A nanobody against a peptidase A2 domain-containing protein

The target, a peptidase A2 domain-containing protein from Bacteria candidate phyla, has this sequence: MNFPYFKIPALDPNRKWISRPVIPIRIYGPIDNIAIDALIDSGADISLFNLEIGKRLGLDFSDSQIENFLGIGGDGIAAYIYEIEVKILGMPNSIKIKAGFADSPNVIAILGQEDFFDAYRIKFEKYRNIIEINPVSRR

The starting nanobody has this sequence: QVQLVESGGGLVQAGGSLRLSCAASGSIFNIRLMGWYRQAPGKQRELVAAIYPGRGIYYADSVKGRFTLSRDNAKNTVYLQMNSLKPEDTAVYYCNVEARKEYWGQGTQVTVSS

Here is the predicted structure of the unmutated complex.
Amino acid sequence: MNFPYFKIPALDPNRKWISRPVIPIRIYGPIDNIAIDALIDSGADISLFNLEIGKRLGLDFSDSQIENFLGIGGDGIAAYIYEIEVKILGMPNSIKIKAGFADSPNVIAILGQEDFFDAYRIKFEKYRNIIEINPVSRR
Amino acid sequence: QVQLVESGGGLVQAGGSLRLSCAASGSIFNIRLMGWYRQAPGKQRELVAAIYPGRGIYYADSVKGRFTLSRDNAKNTVYLQMNSLKPEDTAVYYCNVEARKEYWGQGTQVTVSS
């Protein structure tokens, strides 16, 4: 399955836009499910979502494990760990991933290495404006 | 509430054409995907073609160059023009819209005879 890169306005006034490897997903929680755009980030160890997304889904963080993640510049981001179900829009099946939910304005939605990159073969062809994603046959 | 109504399926000879239509009975806001899946007997449902608003149009490799997906924004209708049909295209075709909620049509049969 192929996705185009997501175009956003460039900060540089000499360019119209920049392209990011962003895909549409649906996240499922106990009381709700929501569709969002998520960045595919091979440099992230786990998937990270804003805590407000978790609250909308009805996640109960009272028993959740808290982990710290090192940011750029050495500052940590505290995140509540939860297992969630995620579907890439246009794929027939969802997968379960372990994800962090962080109360940080810099965290919106990131798909990281753990579980997500285990479930899909991902090919980045930015020069063709193509992200190719296919499920692995044995997951 | 809102329902998707599919039409345009039927029986056609190989090499022929069909045009599928999917109309929403009401307004759907903040659409992230609209398109068509298909499912043949004994097979998994697969995405055939989809519009990702603001991003572009996806086609499965098996239908590229033969199928064309288009949208009439004024009528909240999506069309699948299917040309050069093959027996392998025989399936139930489902309209899908992904927005705040997931919307699915009931399916329309396409049968391509050799």
């Amino acid at each position: 399955m192929n996705f185009p890169y997501f175009k956003i306005p460039a900060l540089d006034p000499n360019r119209k836009w920049i392209s990011r490897p962003v895909i549409p997903i649906r996240i499922y929680g106990p009381i709700d499910n929501i569709a969002i755009d998520a960045l595919i980030d091979s440099g992230a160890d786990i998937s990270l979502f804003n805590l407000e997304i978790g609250k909308r889904l009805g996640l109960d963080f009272s028993d959740s494990q808290i982990e710290n993640f090192l940011g750029i510049g050495g500052d940590g981001i505290a995140a509540y760990i939860y297992e969630i179900e995620v579907k890439i829009l246009g794929m027939p099946n969802s997968i379960k991933i372990k994800a962090g939910f962080a109360d940080s304005p810099n965290v919106i939605a990131i798909l990281g290495q753990e579980d997500f990159f285990d479930a899909y073969r991902i090919k980045f062809e930015k020069y063709r404006n193509i992200i190719e994603i296919n499920p692995v046959s044995r997951r | 509430q809102v329902q998707l109504v599919e039409s345009g399926g039927g029986l056609v000879q190989a090499g022929g054409s069909l045009r599928l239509s999917c109309a929403a009975s009401g307004s759907i806001f903040n659409i992230r995907l609209m398109g068509w899946y298909r499912q043949a007997p004994g097979k998994q449902r697969e995405l055939v073609a989809a519009i990702y608003p603001g991003r572009g149009i996806y086609y499965a490799d098996s239908v590229k160059g033969r199928f064309t997906l288009s949208r009439d924004n004024a009528k909240n209708t999506v069309y699948l023009q299917m040309n050069s049909l093959k027996p392998e295209d025989t399936a139930v075709y489902y309209c899908n819209v992904e927005a705040r909620k997931e919307y699915w049509g009931q399916g329309t049969q396409v049968t391509v005879s050799s």

The site is mostly strand surface. The target's N-terminal residues from M1 to F6 and its V22, I23 and P24 offer a largely nonpolar face, along with A35, I36 and the loop from L89 to P92. Charge comes from the target's R26, D37 and K87. The nanobody reaches this site with all three CDRs and with framework residues Y37 and L47. Numbering runs sequentially along each chain and follows no antibody scheme.

All structures and effects described here are computed predictions, and none is measured. Each round is compared with the parent sequence, the best design up to that point.

Round 1 grafts K to L at position 101, in CDR3, onto the parent sequence, and is predicted to loosen its grip greatly. The lysine only grazes the target's R26, yet the leucine variant cannot be placed on the target with confidence. So slight a contact does not explain the loss. The change is dropped.

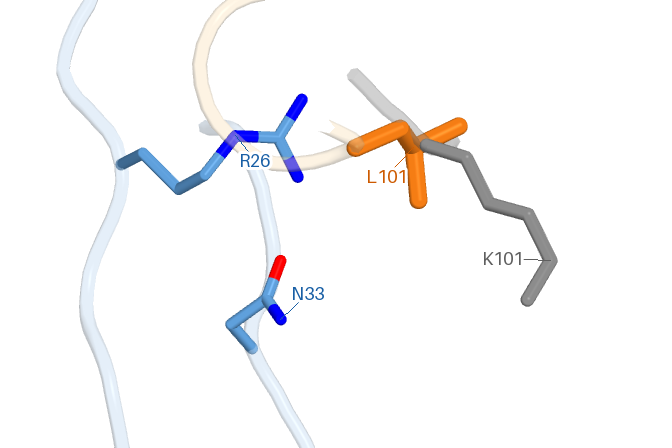
K to L at position 101, overlaid on the parent's pose near target R26 and N33, with the old side chain gray, the new one orange and target residues blue. Throughout, dashed lines are the polar contacts of just the one model drawn; a bond that most other predictions lack is treated as absent in the text.

Round 2 applies R to W at position 32 in CDR1, P to V at position 53 in CDR2 and R to D at position 100 in CDR3, and contact with the target should strengthen greatly. The binder's R32 lies against target A35, I36 and L89, with a hydrogen bond to the A35 backbone and a salt bridge to D37. Tryptophan gives up both polar links but covers all four residues and P24 too, as a broad ring can on a mostly nonpolar patch.

Position 53 has no lasting contact either way. At position 100, arginine's salt bridge to target D32 and hydrogen bonds with R26 and N33 give way to glancing contact from aspartate. Elsewhere, binder Y37, Y52 and R55 gain packing on target P92, L89 and P24 respectively, while R55 loses a hydrogen bond to P4. The tryptophan is a plausible contributor, but credit belongs to the three changes together, and all enter the parent sequence.

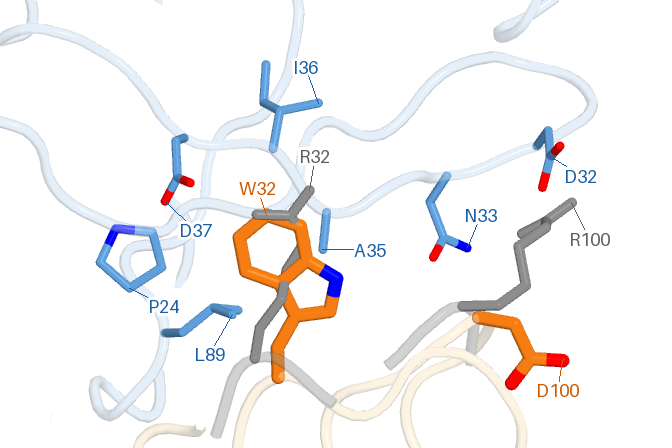
R to W at position 32 and R to D at position 100, with target P24, D32, N33, A35, I36, D37 and L89.

As for round 3, L to F at position 33 in CDR1, the binder is expected to bind about as well as before. Leucine rests on the target's L89, and phenylalanine reaches G90 as well. However, binder W32 loses touch with L89 and binder Y37 with P92, so the larger ring may simply trade its neighbors' contacts for its own. Leucine stays.

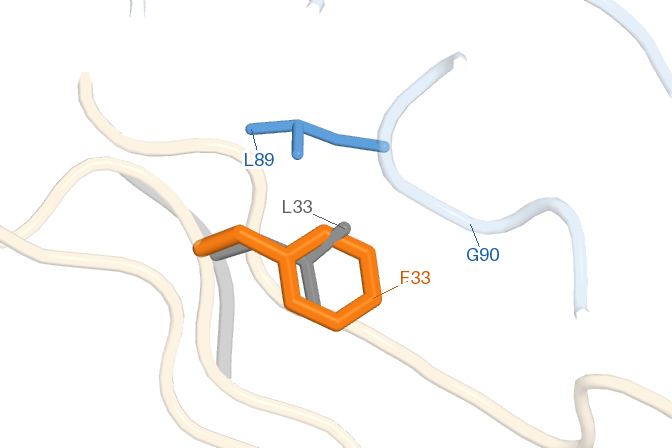
L to F at position 33, with target L89 and G90.

Round 4 grafts on W to L at position 32, Y to T at position 58 in CDR2 and D to E at position 100, and the modelled grip loosens sharply. Leucine keeps target A35, I36 and L89 but falls short of P24 and D37. Threonine gives up tyrosine's packing on target M1 and only brushes N2, while glutamate is as marginal as aspartate. The binder's Y37 also leaves P92. Shrinking two aromatic side chains probably costs buried surface, though the blame cannot be divided. None of the changes is kept.

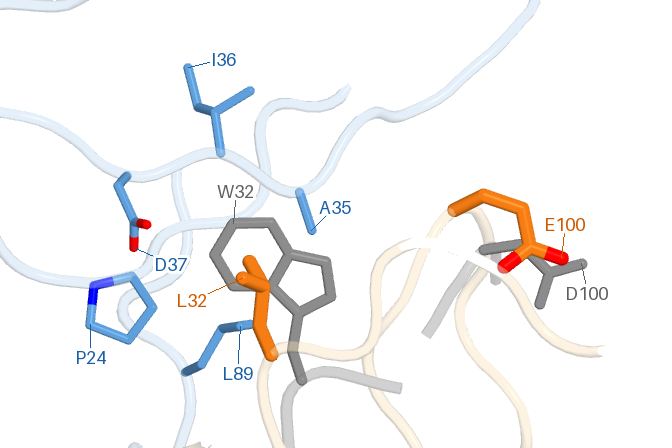
W to L at position 32 and D to E at position 100, with target P24, A35, I36, D37 and L89.

When round 5 applies D to W at position 100, contact with the target should weaken greatly. Aspartate hardly meets the target's R26 and N33. With tryptophan, the binder's backbone here forms a hydrogen bond to R26, and its Y52 picks up target M1, so the contacts do not account for the loss. The large ring finds no steady packing partner and may be ill-suited to this edge of the site. Aspartate remains.

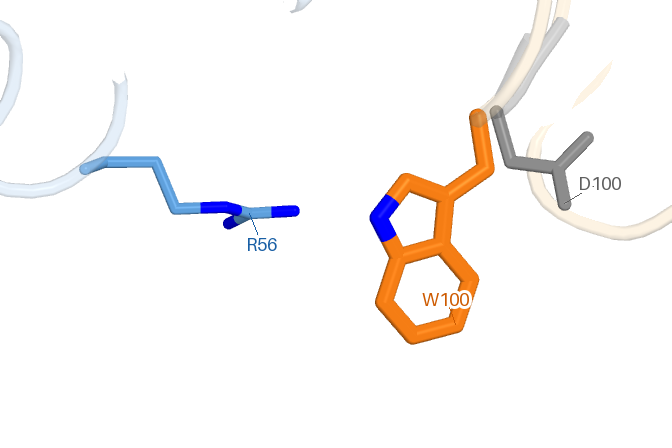
D to W at position 100, with target R56.

As for round 6, R to Y at position 55 in CDR2, the binder ends up with weaker predicted binding. Arginine lies along target P4, I23 and P24, donates a hydrogen bond to the V22 backbone and forms a salt bridge with D37. Tyrosine keeps the packing and adds F6, but loses the V22 bond and offers D37 only a neutral hydrogen bond. Binder Y37 again loses target P92. The position seems to favor arginine's pairing of a long stem with a charged tip, and arginine is retained.

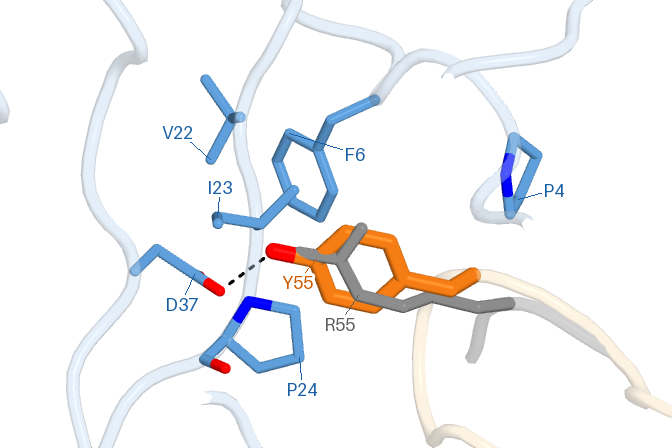
R to Y at position 55, with target P4, F6, V22, I23, P24 and D37.

Round 7 grafts on L to W at position 33, Y to Q at position 52 in CDR2 and Y to F at position 58, and is computed to loosen the grip severely. In the parent sequence, L33 sits on target L89, Y58 sits on M1, and Y52 spans F3, P24 and L89 while hydrogen bonding to the L89 backbone. The variant has no reliable pose. Removing that bridging ring or crowding position 33 could be responsible, but neither is tested alone. All three changes are discarded.

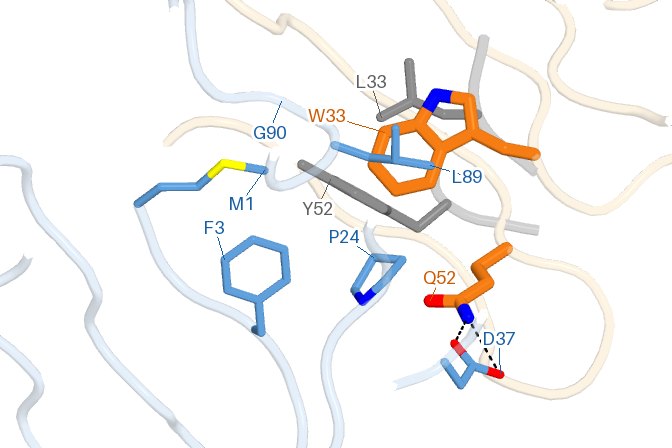
Y to Q at position 52 and L to W at position 33, with target M1, F3, P24, D37, L89 and G90.

When round 8 applies G to R at position 54 in CDR2, contact with the target should strengthen. Glycine makes no steady contact, whereas arginine reaches the target's F6 and forms a salt bridge with its D37. A long cationic side chain suits an aromatic ring and an acid lying close together, and this apparently outweighs the contact that binder L47 loses with target M1. The change joins the parent sequence.

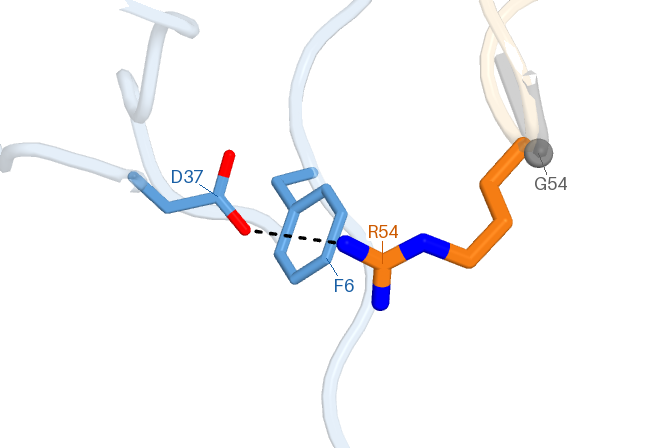
G to R at position 54, with target F6 and D37.

As for round 9, E to H at position 102 in CDR3, the binder is predicted to bind far worse. Glutamate lies against target R26 and Y28, hydrogen bonds to Y28 and forms a salt bridge with K87. With histidine, no dependable pose emerges. Histidine cannot supply a negative charge, which this basic part of the target likely calls for. Glutamate stays.

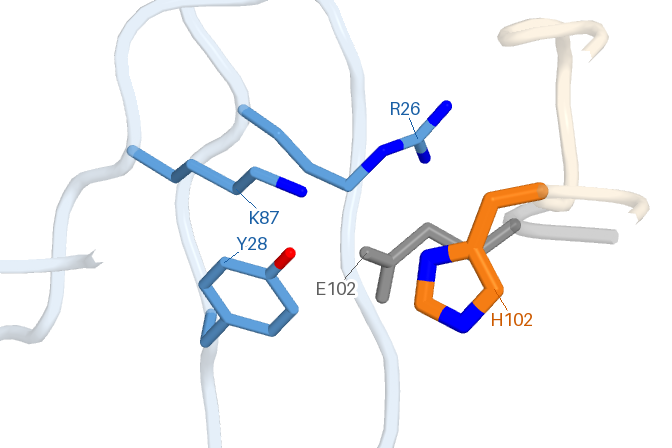
E to H at position 102, with target R26, Y28 and K87.

Round 10 grafts L to M at position 33 onto the parent sequence and improves its predicted grip. Both side chains rest on target L89, and the binder's R54 actually loses its salt bridge to D37, so the contacts leave the gain unexplained. Flexible, unbranched methionine may settle against L89 more easily than leucine or phenylalanine. It is carried forward.

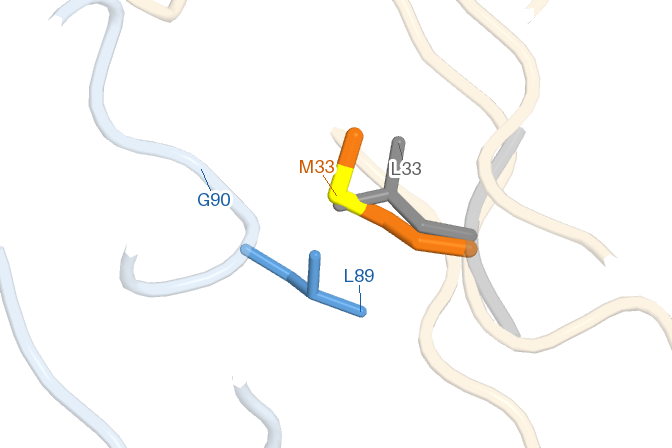
L to M at position 33, with target L89 and G90.

When round 11 applies K to L at position 101, now on this later parent sequence, contact with the target should persist about unchanged. The binder's backbone hydrogen bond from this position to target R26 fades to a light touch, at no evident cost. Set beside round 1, this suggests that the effect of the change depends on the surrounding sequence, and that lysine is not essential in itself. With nothing gained, lysine stays.

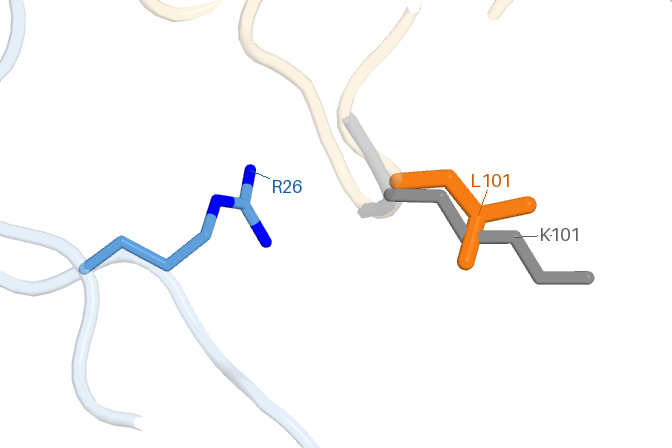
K to L at position 101, with target R26.

As for round 12, V to S at position 53, the binder is expected to bind much as before. Neither side chain holds a contact with the target, which probably explains the tolerance. Binder R54 regains its salt bridge to target D37, and the backbone hydrogen bond to target R26 moves from binder K101 to D100, without net benefit. Valine is kept.

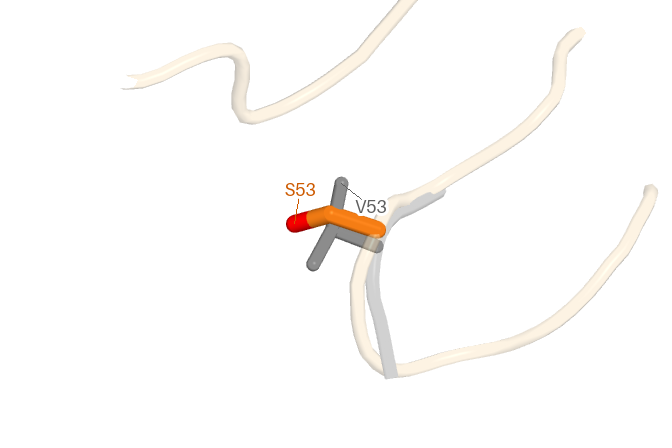
V to S at position 53, with no target residue near enough to draw.

Round 13 grafts on W to Y at position 32 and loosens the modelled grip. Tyrosine touches the same target residues, P24, A35, I36, D37 and L89, and adds a hydrogen bond to the A35 backbone. Binder L47, R54 and D100 also gain contacts, but E102 loses its salt bridge to target K87. That loss, or the smaller ring's thinner coverage of the patch, may outweigh the additions. Tryptophan remains.

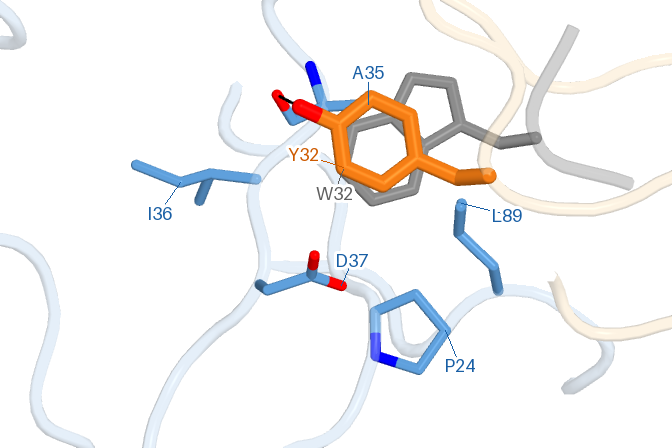
W to Y at position 32, with target P24, A35, I36, D37 and L89.

When round 14 applies W to N at position 32, R to L at position 55 and Y to D at position 58, contact with the target should weaken drastically. The variant cannot be placed with confidence. It gives up the ring covering target P24, A35 and I36, the arginine bonded to V22 and D37, and the ring on M1. Rounds 6 and 13 suggest that two of these positions are sensitive, but no single cause is isolated here. The parent sequence stands.

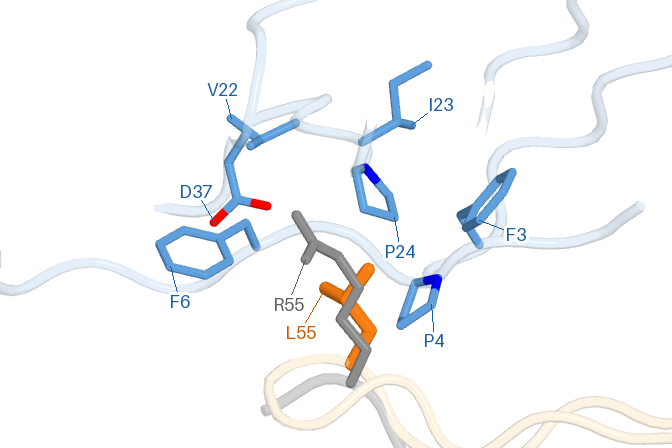
R to L at position 55, with target F3, P4, F6, V22, I23, P24 and D37.

As for round 15, Y to I at position 52, Y to M at position 58 and E to T at position 98 in CDR3, the binder ends up with far weaker predicted binding. In the parent sequence, E98 forms salt bridges with target R26 and K87 and leans on L89, while the tyrosines cover M1, F3, P24 and L89. The variant yields no trustworthy pose, plausibly because it sheds both ring packing and charge pairing. These changes are not kept.

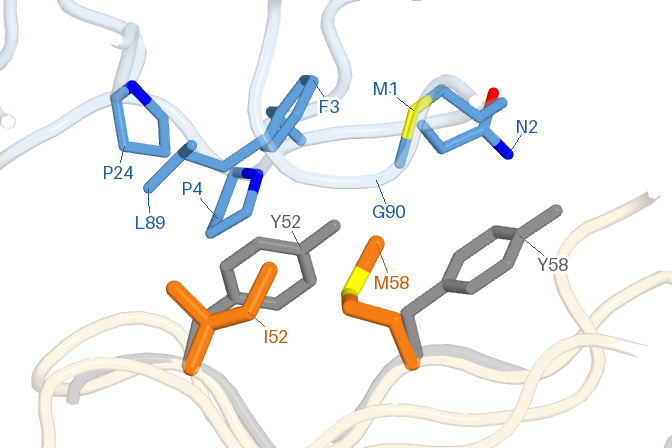
Y to I at position 52 and Y to M at position 58, overlaid on the parent's pose, with target M1, N2, F3, P4, P24, L89 and G90.

The best design overall comes from round 10, and differs from the start by W32, M33, V53, R54 and D100. It is predicted to bind far better than the starting nanobody, with a confidently modelled interface.

Its sequence is: QVQLVESGGGLVQAGGSLRLSCAASGSIFNIWMMGWYRQAPGKQRELVAAIYVRRGIYYADSVKGRFTLSRDNAKNTVYLQMNSLKPEDTAVYYCNVEADKEYWGQGTQVTVSS

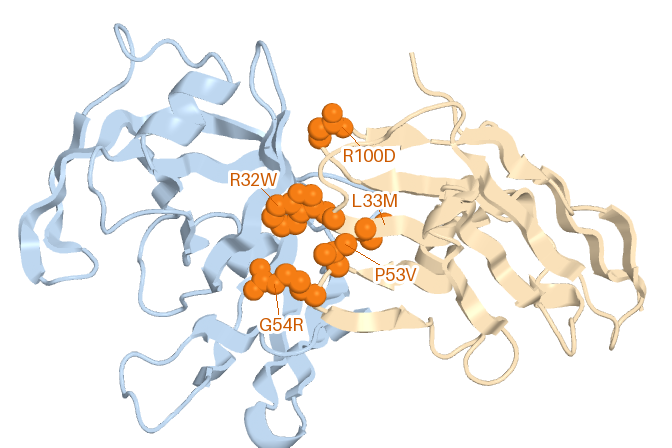
The whole final complex, with the target pale blue, the binder pale orange and side chains that differ from the start as orange spheres.

The predictions favor a binder that covers this target's nonpolar face and matches the charges around it. Tryptophan is preferred at binder position 32, over target P24, A35, I36 and L89, and methionine at position 33, against L89. Arginine is favored at position 54, beside target F6, and at position 55, where it bonds to V22 and D37. An acid is favored at position 102, facing target R26, Y28 and K87.

The binder's Y52, Y58 and E98 also carry the modelled interface and are worth keeping, although they are changed only in combinations. Its Y37 and L47 hold the target's loop around G90 and go untested. Position 53 accepts valine or serine, while position 101 tolerates leucine in only one of two backgrounds. The predictions argue against smaller side chains at position 32, tryptophan at position 100 and removing the charge at position 55 or 102, and they show that added contacts alone need not make a better design.